Scientist: What surface of the target does this minibinder cover?

Colleague: A largely helical face of a cyclic nucleotide-binding domain protein from Gammaproteobacteria, along with neighboring loops and strands. All structures and outcomes here are computed predictions, untested by experiment.

Scientist: Here is the target: MLTDEQLKKYGFFKPLTDERAAAIVALAKTINLPADTEVLREGQQADNLYLVLEGRLSLAMYVPGRAPEKSIVSTISRGELLGWSALLPGRMWQATARTLKPPRLLAIDGTKLRELCDRDHEIGYAVMKHVLTVVGQRLAESRLQLLDMFAHPDG

And the starting binder: MRRRRRSSDNRRRIVQQFRRNLELLREIIEFLKLLAKSAGDDEADEVEELVFETKSLNDFVRALEFDYEYDGNDDDDDDDDDVFRFLFR

Backbone model:
């Protein structure tokens, strides 16, 4: 489906050789989903890492007594990654992801990708550095949400 | 009263998610450190930069853990405001 040239347009694949990108793609499936569909549910076992090829999703944390859209912490668009907990054994999803615009996702088996990262350290370094950047961005966004909550305590 | 309890529950929930994500971040950094030891000086420099970039997030969590664990849920807790000012001045 995706050519080597198309893969290189995604930041996740950009630092990898074509051969190494192909090794990761061999662990993956392309998924098309309709809008308003849960891809990840907070607290469930993390199985897949996802790269958004097209479309848009929301990330939300469950907040008792609030509507799900009021709990949204971020949106995820083309080229962005979600589900990184799948790369660490025994981890659960940290947030709920729901489709907004019907997406096309590359779903990568988390266990097999972690095993590949352990075997091929060029892949391991590139993948984990990319994941670190994404996790760091999400943490920074979460900090801004906490700041907003302190600034607007009524609500 | 209901607004205060809801705000405290929101804060607790978000802090717990932040803590879990930070634990994941720390594990990823440890993995990268191990790979950098066997790789080259460029990779070691990159890991050091990534650790530096996360320092403010680590300090933020330490401040939240101090306030959250000892004060618990407190509807009239002015200490939350003080931690907020300390972290984000």

What happens with the binder swaps N10I + Y68L?

Colleague: They are predicted to improve binding. In the binder's first helix, Asn10 only grazes the target's Val63 and Met149, whereas Ile10 rests against Val63. In its second, Tyr68 has no lasting contact, but Leu68 reaches the target's Phe150. Both put greasy side chains against greasy partners, so either could be responsible. Both carry forward.

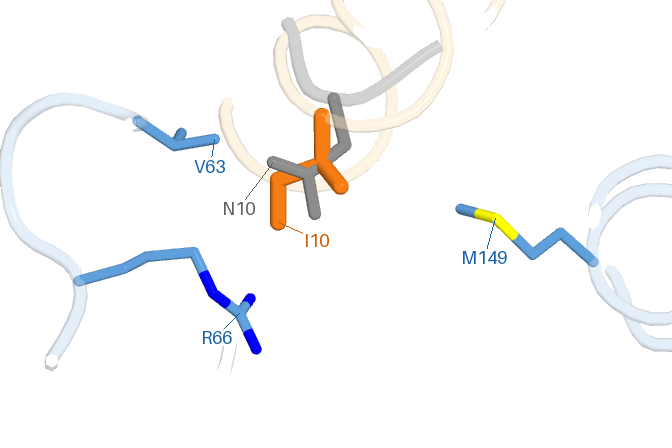
N10I near the target's Val63, Arg66 and Met149, with the old side chain gray, the new one orange and target residues blue. Here and below, any dashes link polar atoms that lie close in one sampled model; the text goes by what most predictions agree on, which may be fewer bonds.

Scientist: What about R20D on top of that?

Colleague: Predicted binding is essentially unchanged. The binder's Arg20 lies against the target's Gln94, while the shorter Asp20 only brushes Gln94 and Arg91. Reversing the charge seems to matter little here, and arginine stays.

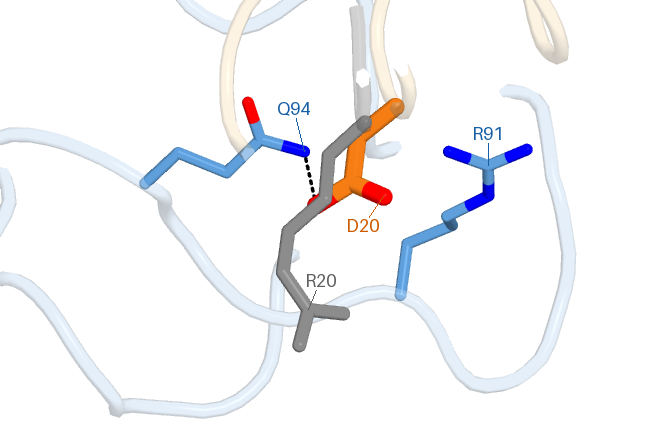
R20D with the target's Arg91 and Gln94.

Scientist: And L32Y + S38K + R85L?

Colleague: That set is predicted to impair binding. The binder's Leu32 sits on the target's Tyr125 and Met128; Tyr32 adds Lys129, Leu132 and a hydrogen bond to Tyr125. Lys38 leans on the target's His121, which serine hardly reaches, and binder position 85 stays uninvolved. But the binder shifts, and its Leu25 and Ile28 lose hydrophobic contacts, perhaps because of the added bulk.

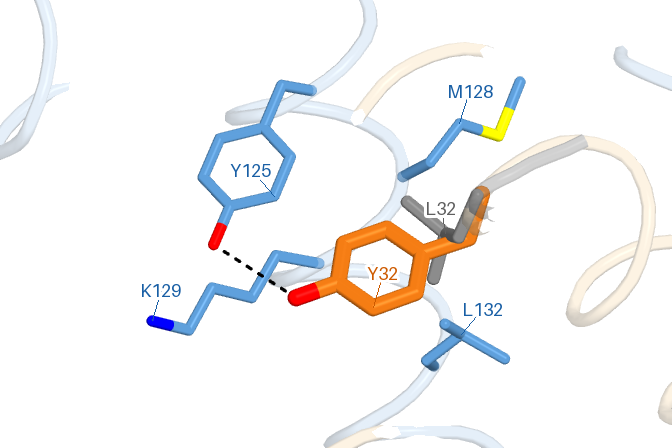
L32Y with the target's Tyr125, Met128, Lys129 and Leu132.

Scientist: How does R13Y + I14L + I29L fare?

Colleague: This design is predicted to improve binding and becomes the best design so far. Binder position 13 gives up a salt bridge to the target's Glu42 and a hydrogen bond to the Tyr62 backbone, but its new ring spreads over Met61, Val63 and Pro64. Leu14 trades the target's Met61 for Ile72, keeping Leu146 and Met149, and Leu29 retains the target's Leu132. Covering that nonpolar patch may outweigh an exposed salt bridge, though no swap is isolated.

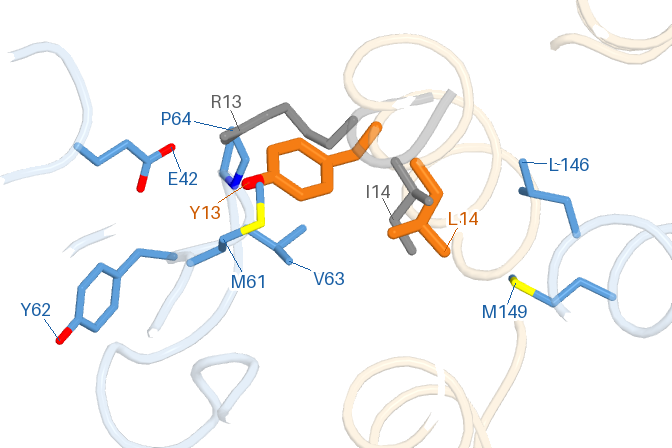
R13Y + I14L with target residues including Glu42, Met61, Val63, Pro64, Leu146 and Met149.

Scientist: What does Q17Y + F18D + D81Y do?

Colleague: It is predicted to impair binding. The binder's Phe18 lies across the target's Leu139, Ser142, Arg143 and Leu146. Asp18 keeps Leu139 and hydrogen-bonds to Ser142 but loses the others. Tyr17 extends from the target's Met61 to Val73 and Gln94, while binder position 81 makes no stable contact. Putting a charge among leucines is the likeliest cost.

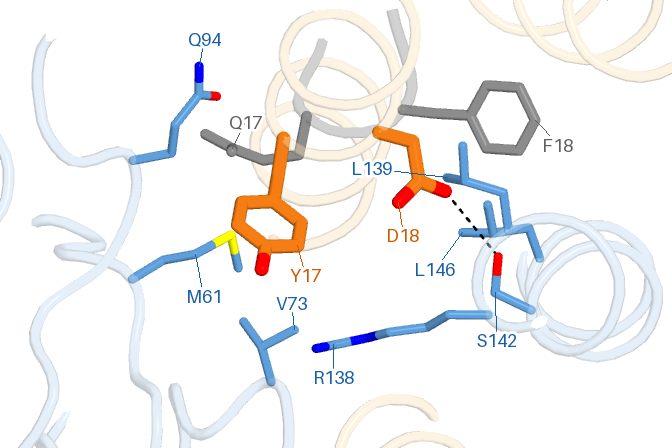
Q17Y + F18D with target residues including Met61, Val73, Gln94, Leu139, Ser142 and Leu146.

Scientist: Suppose we take S7M + Y13D + R20Q?

Colleague: Those swaps are also predicted to impair binding. The binder's Met7 gains the target's Met149 and Asp154, and position 20 skims Gln94 either way. Asp13, however, keeps only Val63 of the target patch that tyrosine covers, which may explain the decline.

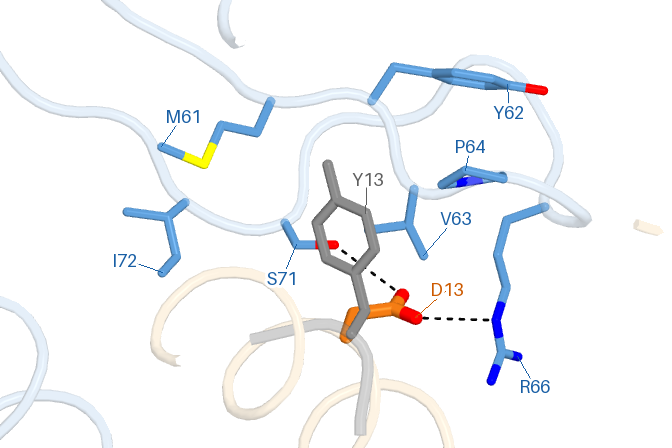
Y13D with target residues including Met61, Val63 and Pro64.

Scientist: And L24I alone?

Colleague: It is predicted to improve binding, so it carries forward. The binder's Leu24 touches the target's Leu88, and Ile24 adds Arg91. The binder's Gln17 also gains hydrogen bonds to the target's Glu42 and Gln94. Branching closer to the backbone may seat this helix better against the loops.

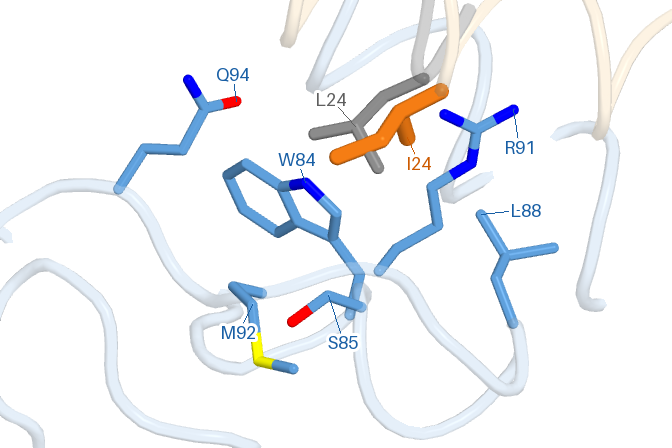
L24I with target residues including Trp84, Leu88, Arg91 and Gln94.

Scientist: What comes of L25V + I28F + L32Y?

Colleague: They are predicted to impair binding severely. The binder's Val25 loses leucine's contact with the target's Leu132. Phe28 keeps isoleucine's target partners, Leu88, Met128, Val131 and Leu132, and adds Trp84 and Leu87. Tyr32 again hydrogen-bonds to the target's Tyr125. The rings may crowd a snug site, since the binder's Asn21 and Phe31 lose contacts nearby.

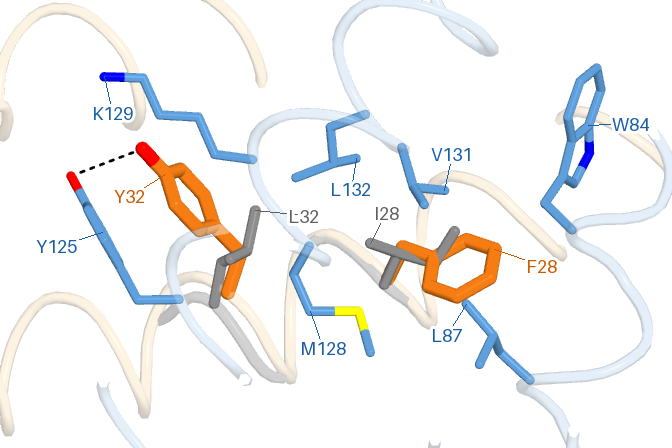
I28F + L32Y with target residues including Trp84, Leu87, Tyr125, Met128 and Leu132.

Scientist: How about F31E + E43V + F60Y?

Colleague: That combination is predicted to impair binding greatly, and no reliable bound arrangement emerges. Beforehand, the binder's Phe31 covers the target's Arg114, Cys117, Gly124 and Met128, Glu43 meets Tyr125, and Phe60 lies on Arg143, Leu146 and Leu147. Replacing a well-packed ring with a charge is a plausible cause, but there are no new contacts to judge from.

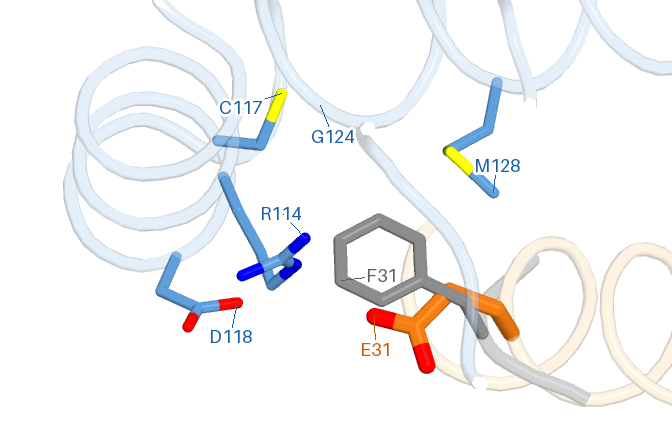
F31E with the target's Arg114, Cys117, Asp118, Gly124 and Met128.

Scientist: And Y13N + F60T + F84V?

Colleague: Shrinking those rings is predicted to impair binding. The binder's Tyr13, by now hydrogen-bonded to the target's Glu42, becomes an asparagine that scarcely reaches Val63 and Pro64. Thr60 keeps the target's Arg143 but loses Leu146 and Leu147. Binder position 84 has no persistent contact in either design. Lost hydrophobic cover probably accounts for it.

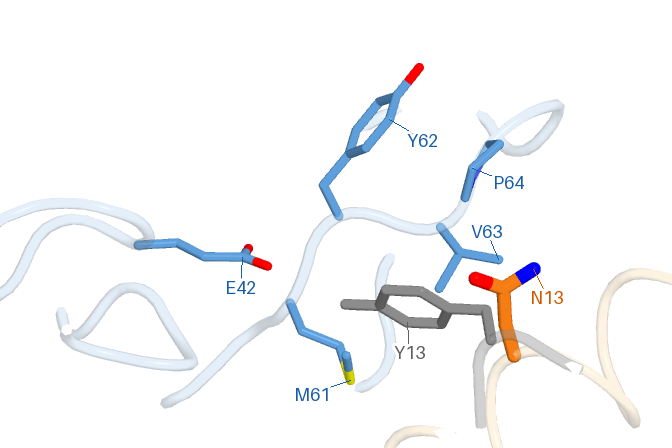
Y13N with the target's Glu42, Met61, Tyr62, Val63 and Pro64.

Scientist: What about F18Y + A39L + E43Y?

Colleague: These are predicted to improve binding, giving a new best design so far. The binder's Tyr18 keeps the target's Leu139, Arg143 and Leu146, though not Ser142. Leu39 reaches the target's His121, Glu122 and Tyr125, where alanine makes no steady contact. Tyr43 loses the backbone hydrogen bond to the target's Tyr125 but still rests on it, and hydrogen-bonds to Glu122. Filling out this end may be what helps, although the swaps share the credit.

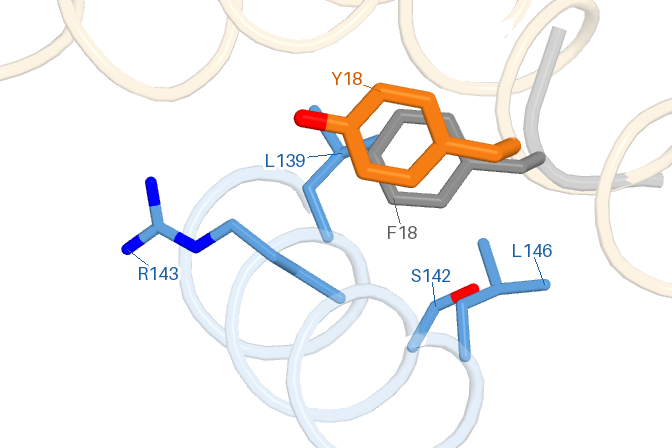
F18Y with the target's Leu139, Ser142, Arg143 and Leu146.

Scientist: What is the effect of R3W + Y13K + D67E?

Colleague: Predicted binding stays about level, and they aren't kept. Binder positions 3 and 67 lose only glancing contacts. Lys13 lies on the target's Met61, giving up tyrosine's contacts with Glu42, Val63 and Pro64. Its long carbon chain may compensate in a way that aspartate and asparagine cannot.

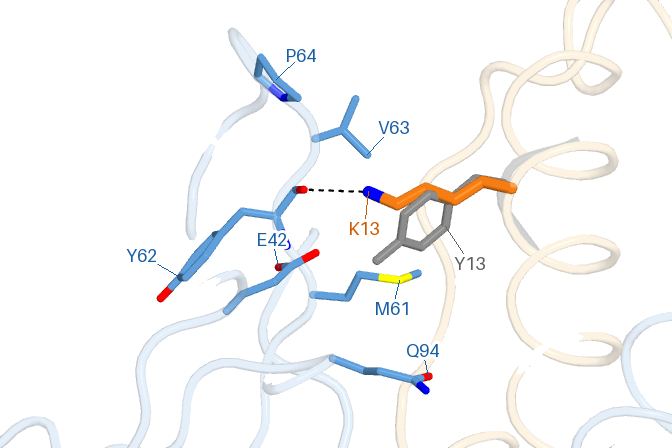
Y13K with target residues including Glu42, Met61, Val63 and Pro64.

Scientist: And E23D + I28F + L32Y?

Colleague: The design is predicted to impair binding. Shortening the binder's Glu23 breaks its salt bridge to the target's Arg91. Phe28 again reaches the target's Trp84 and Leu87, and Tyr32 bonds to Tyr125, while the binder's Ile24 comes off the target's Val135.

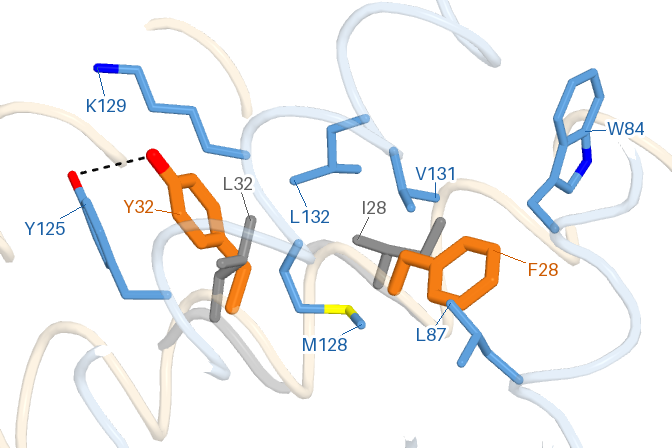
I28F + L32Y with target residues including Trp84, Tyr125, Lys129 and Val131.

Scientist: What if it's just I28F + L32Y?

Colleague: The pair is predicted to impair binding sharply. The rings make the same contacts, and the binder's Glu23 loses the target's Arg91 even without being swapped. The binder's Leu22 and Ile24 lose contacts too, suggesting a displaced helix. The contacts don't explain why the version with E23D suffers less.

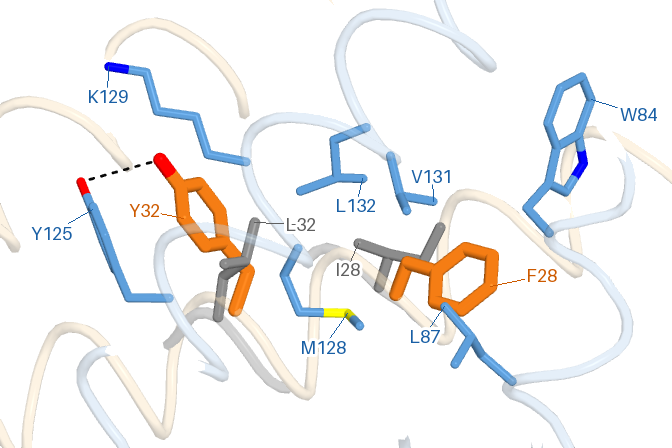
I28F + L32Y with target residues including Leu87, Tyr125, Met128 and Leu132.

Scientist: And I28F by itself?

Colleague: It is predicted to impair binding, though less than the pair. The binder's Phe28 gains the target's Trp84 and Leu87 but loses Leu132, as does the binder's Leu32. Glu23 and Ile24 again lose their target partners Arg91 and Val135. So phenylalanine alone carries a cost, probably through crowding, and Tyr32 appears to add to it.

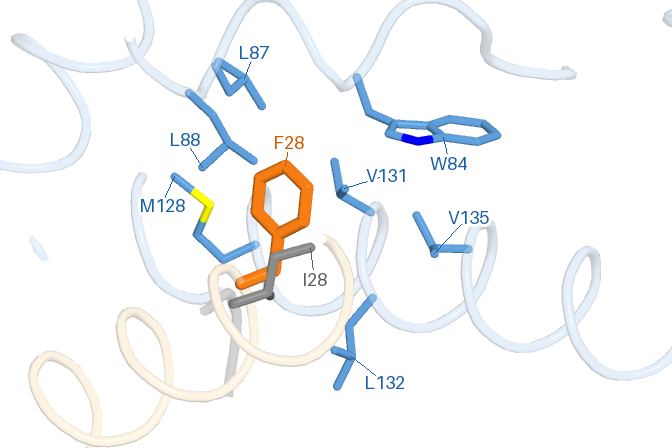
I28F with target residues including Trp84, Leu87, Leu88, Leu132 and Val135.

Scientist: How does L25V + I28F + D81V do?

Colleague: It too is predicted to impair binding. The binder's Val25 keeps leucine's target partners, Leu132, Val135 and Leu139, and position 81 remains uninvolved. Phe28 again trades the target's Leu132 for Trp84 and Leu87, and the salt bridge from the binder's Glu23 goes. A smaller neighbor doesn't seem to rescue the ring.

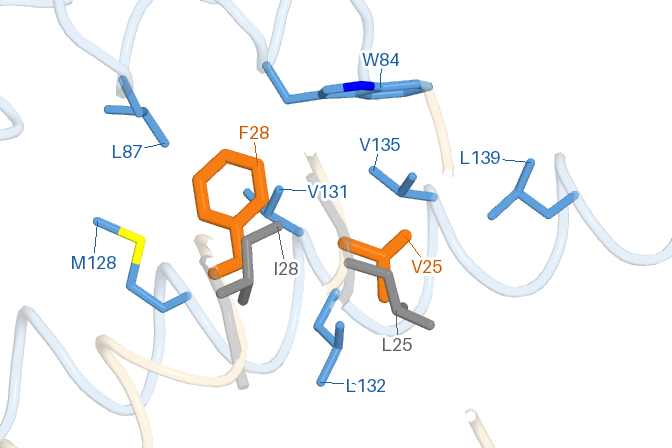
L25V + I28F with target residues including Trp84, Leu87, Leu132, Val135 and Leu139.

Scientist: Which design is best overall?

Colleague: The one carrying N10I + R13Y + I14L + F18Y + L24I + I29L + A39L + E43Y + Y68L. It is predicted to bind far better than the start, with a confidently modelled interface: MRRRRRSSDIRRYLVQQYRRNLEILREILEFLKLLAKSLGDDYADEVEELVFETKSLNDFVRALEFDLEYDGNDDDDDDDDDVFRFLFR

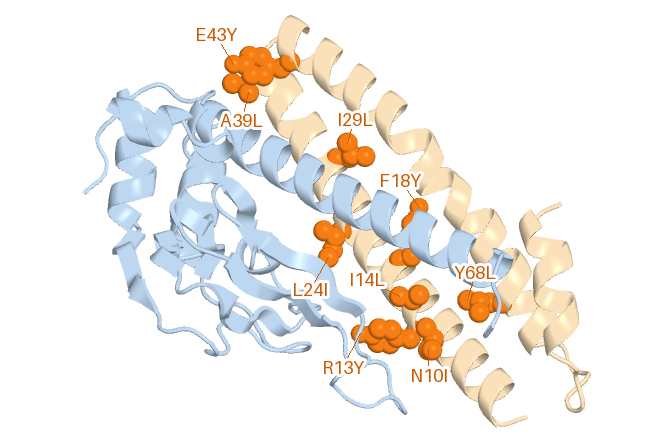
The whole final complex, with the target pale blue, the binder pale orange and side chains that differ from the start as orange spheres.

Scientist: So what does this target want from a binder?

Colleague: The predictions favor a long helix with an aliphatic center: the binder's Ile24, Leu25, Ile28 and Leu32 against the target's Leu88, Met128, Leu132 and Val135. Rings suit the flanks, with the binder's Phe31 on the target's Arg114 and Met128, and Tyr18 and Phe60 around the target's Arg143 and Leu146.

At one end, the favored binder has Ile10 and Tyr13 over the target's Val63, though lysine seems tolerable at 13. At the other, its Leu39 and Tyr43 cover the target's Glu122 and Tyr125. Salt bridges line the edge, from the binder's Glu23 and Glu27 to the target's Arg91, while binder position 20 tolerates either charge.

The predictions argue against phenylalanine at binder position 28, especially with tyrosine at 32, despite the extra contacts. Less certainly, since those swaps come in groups, they also disfavor acidic residues at 18 and 31 and short polar ones at 13 and 60.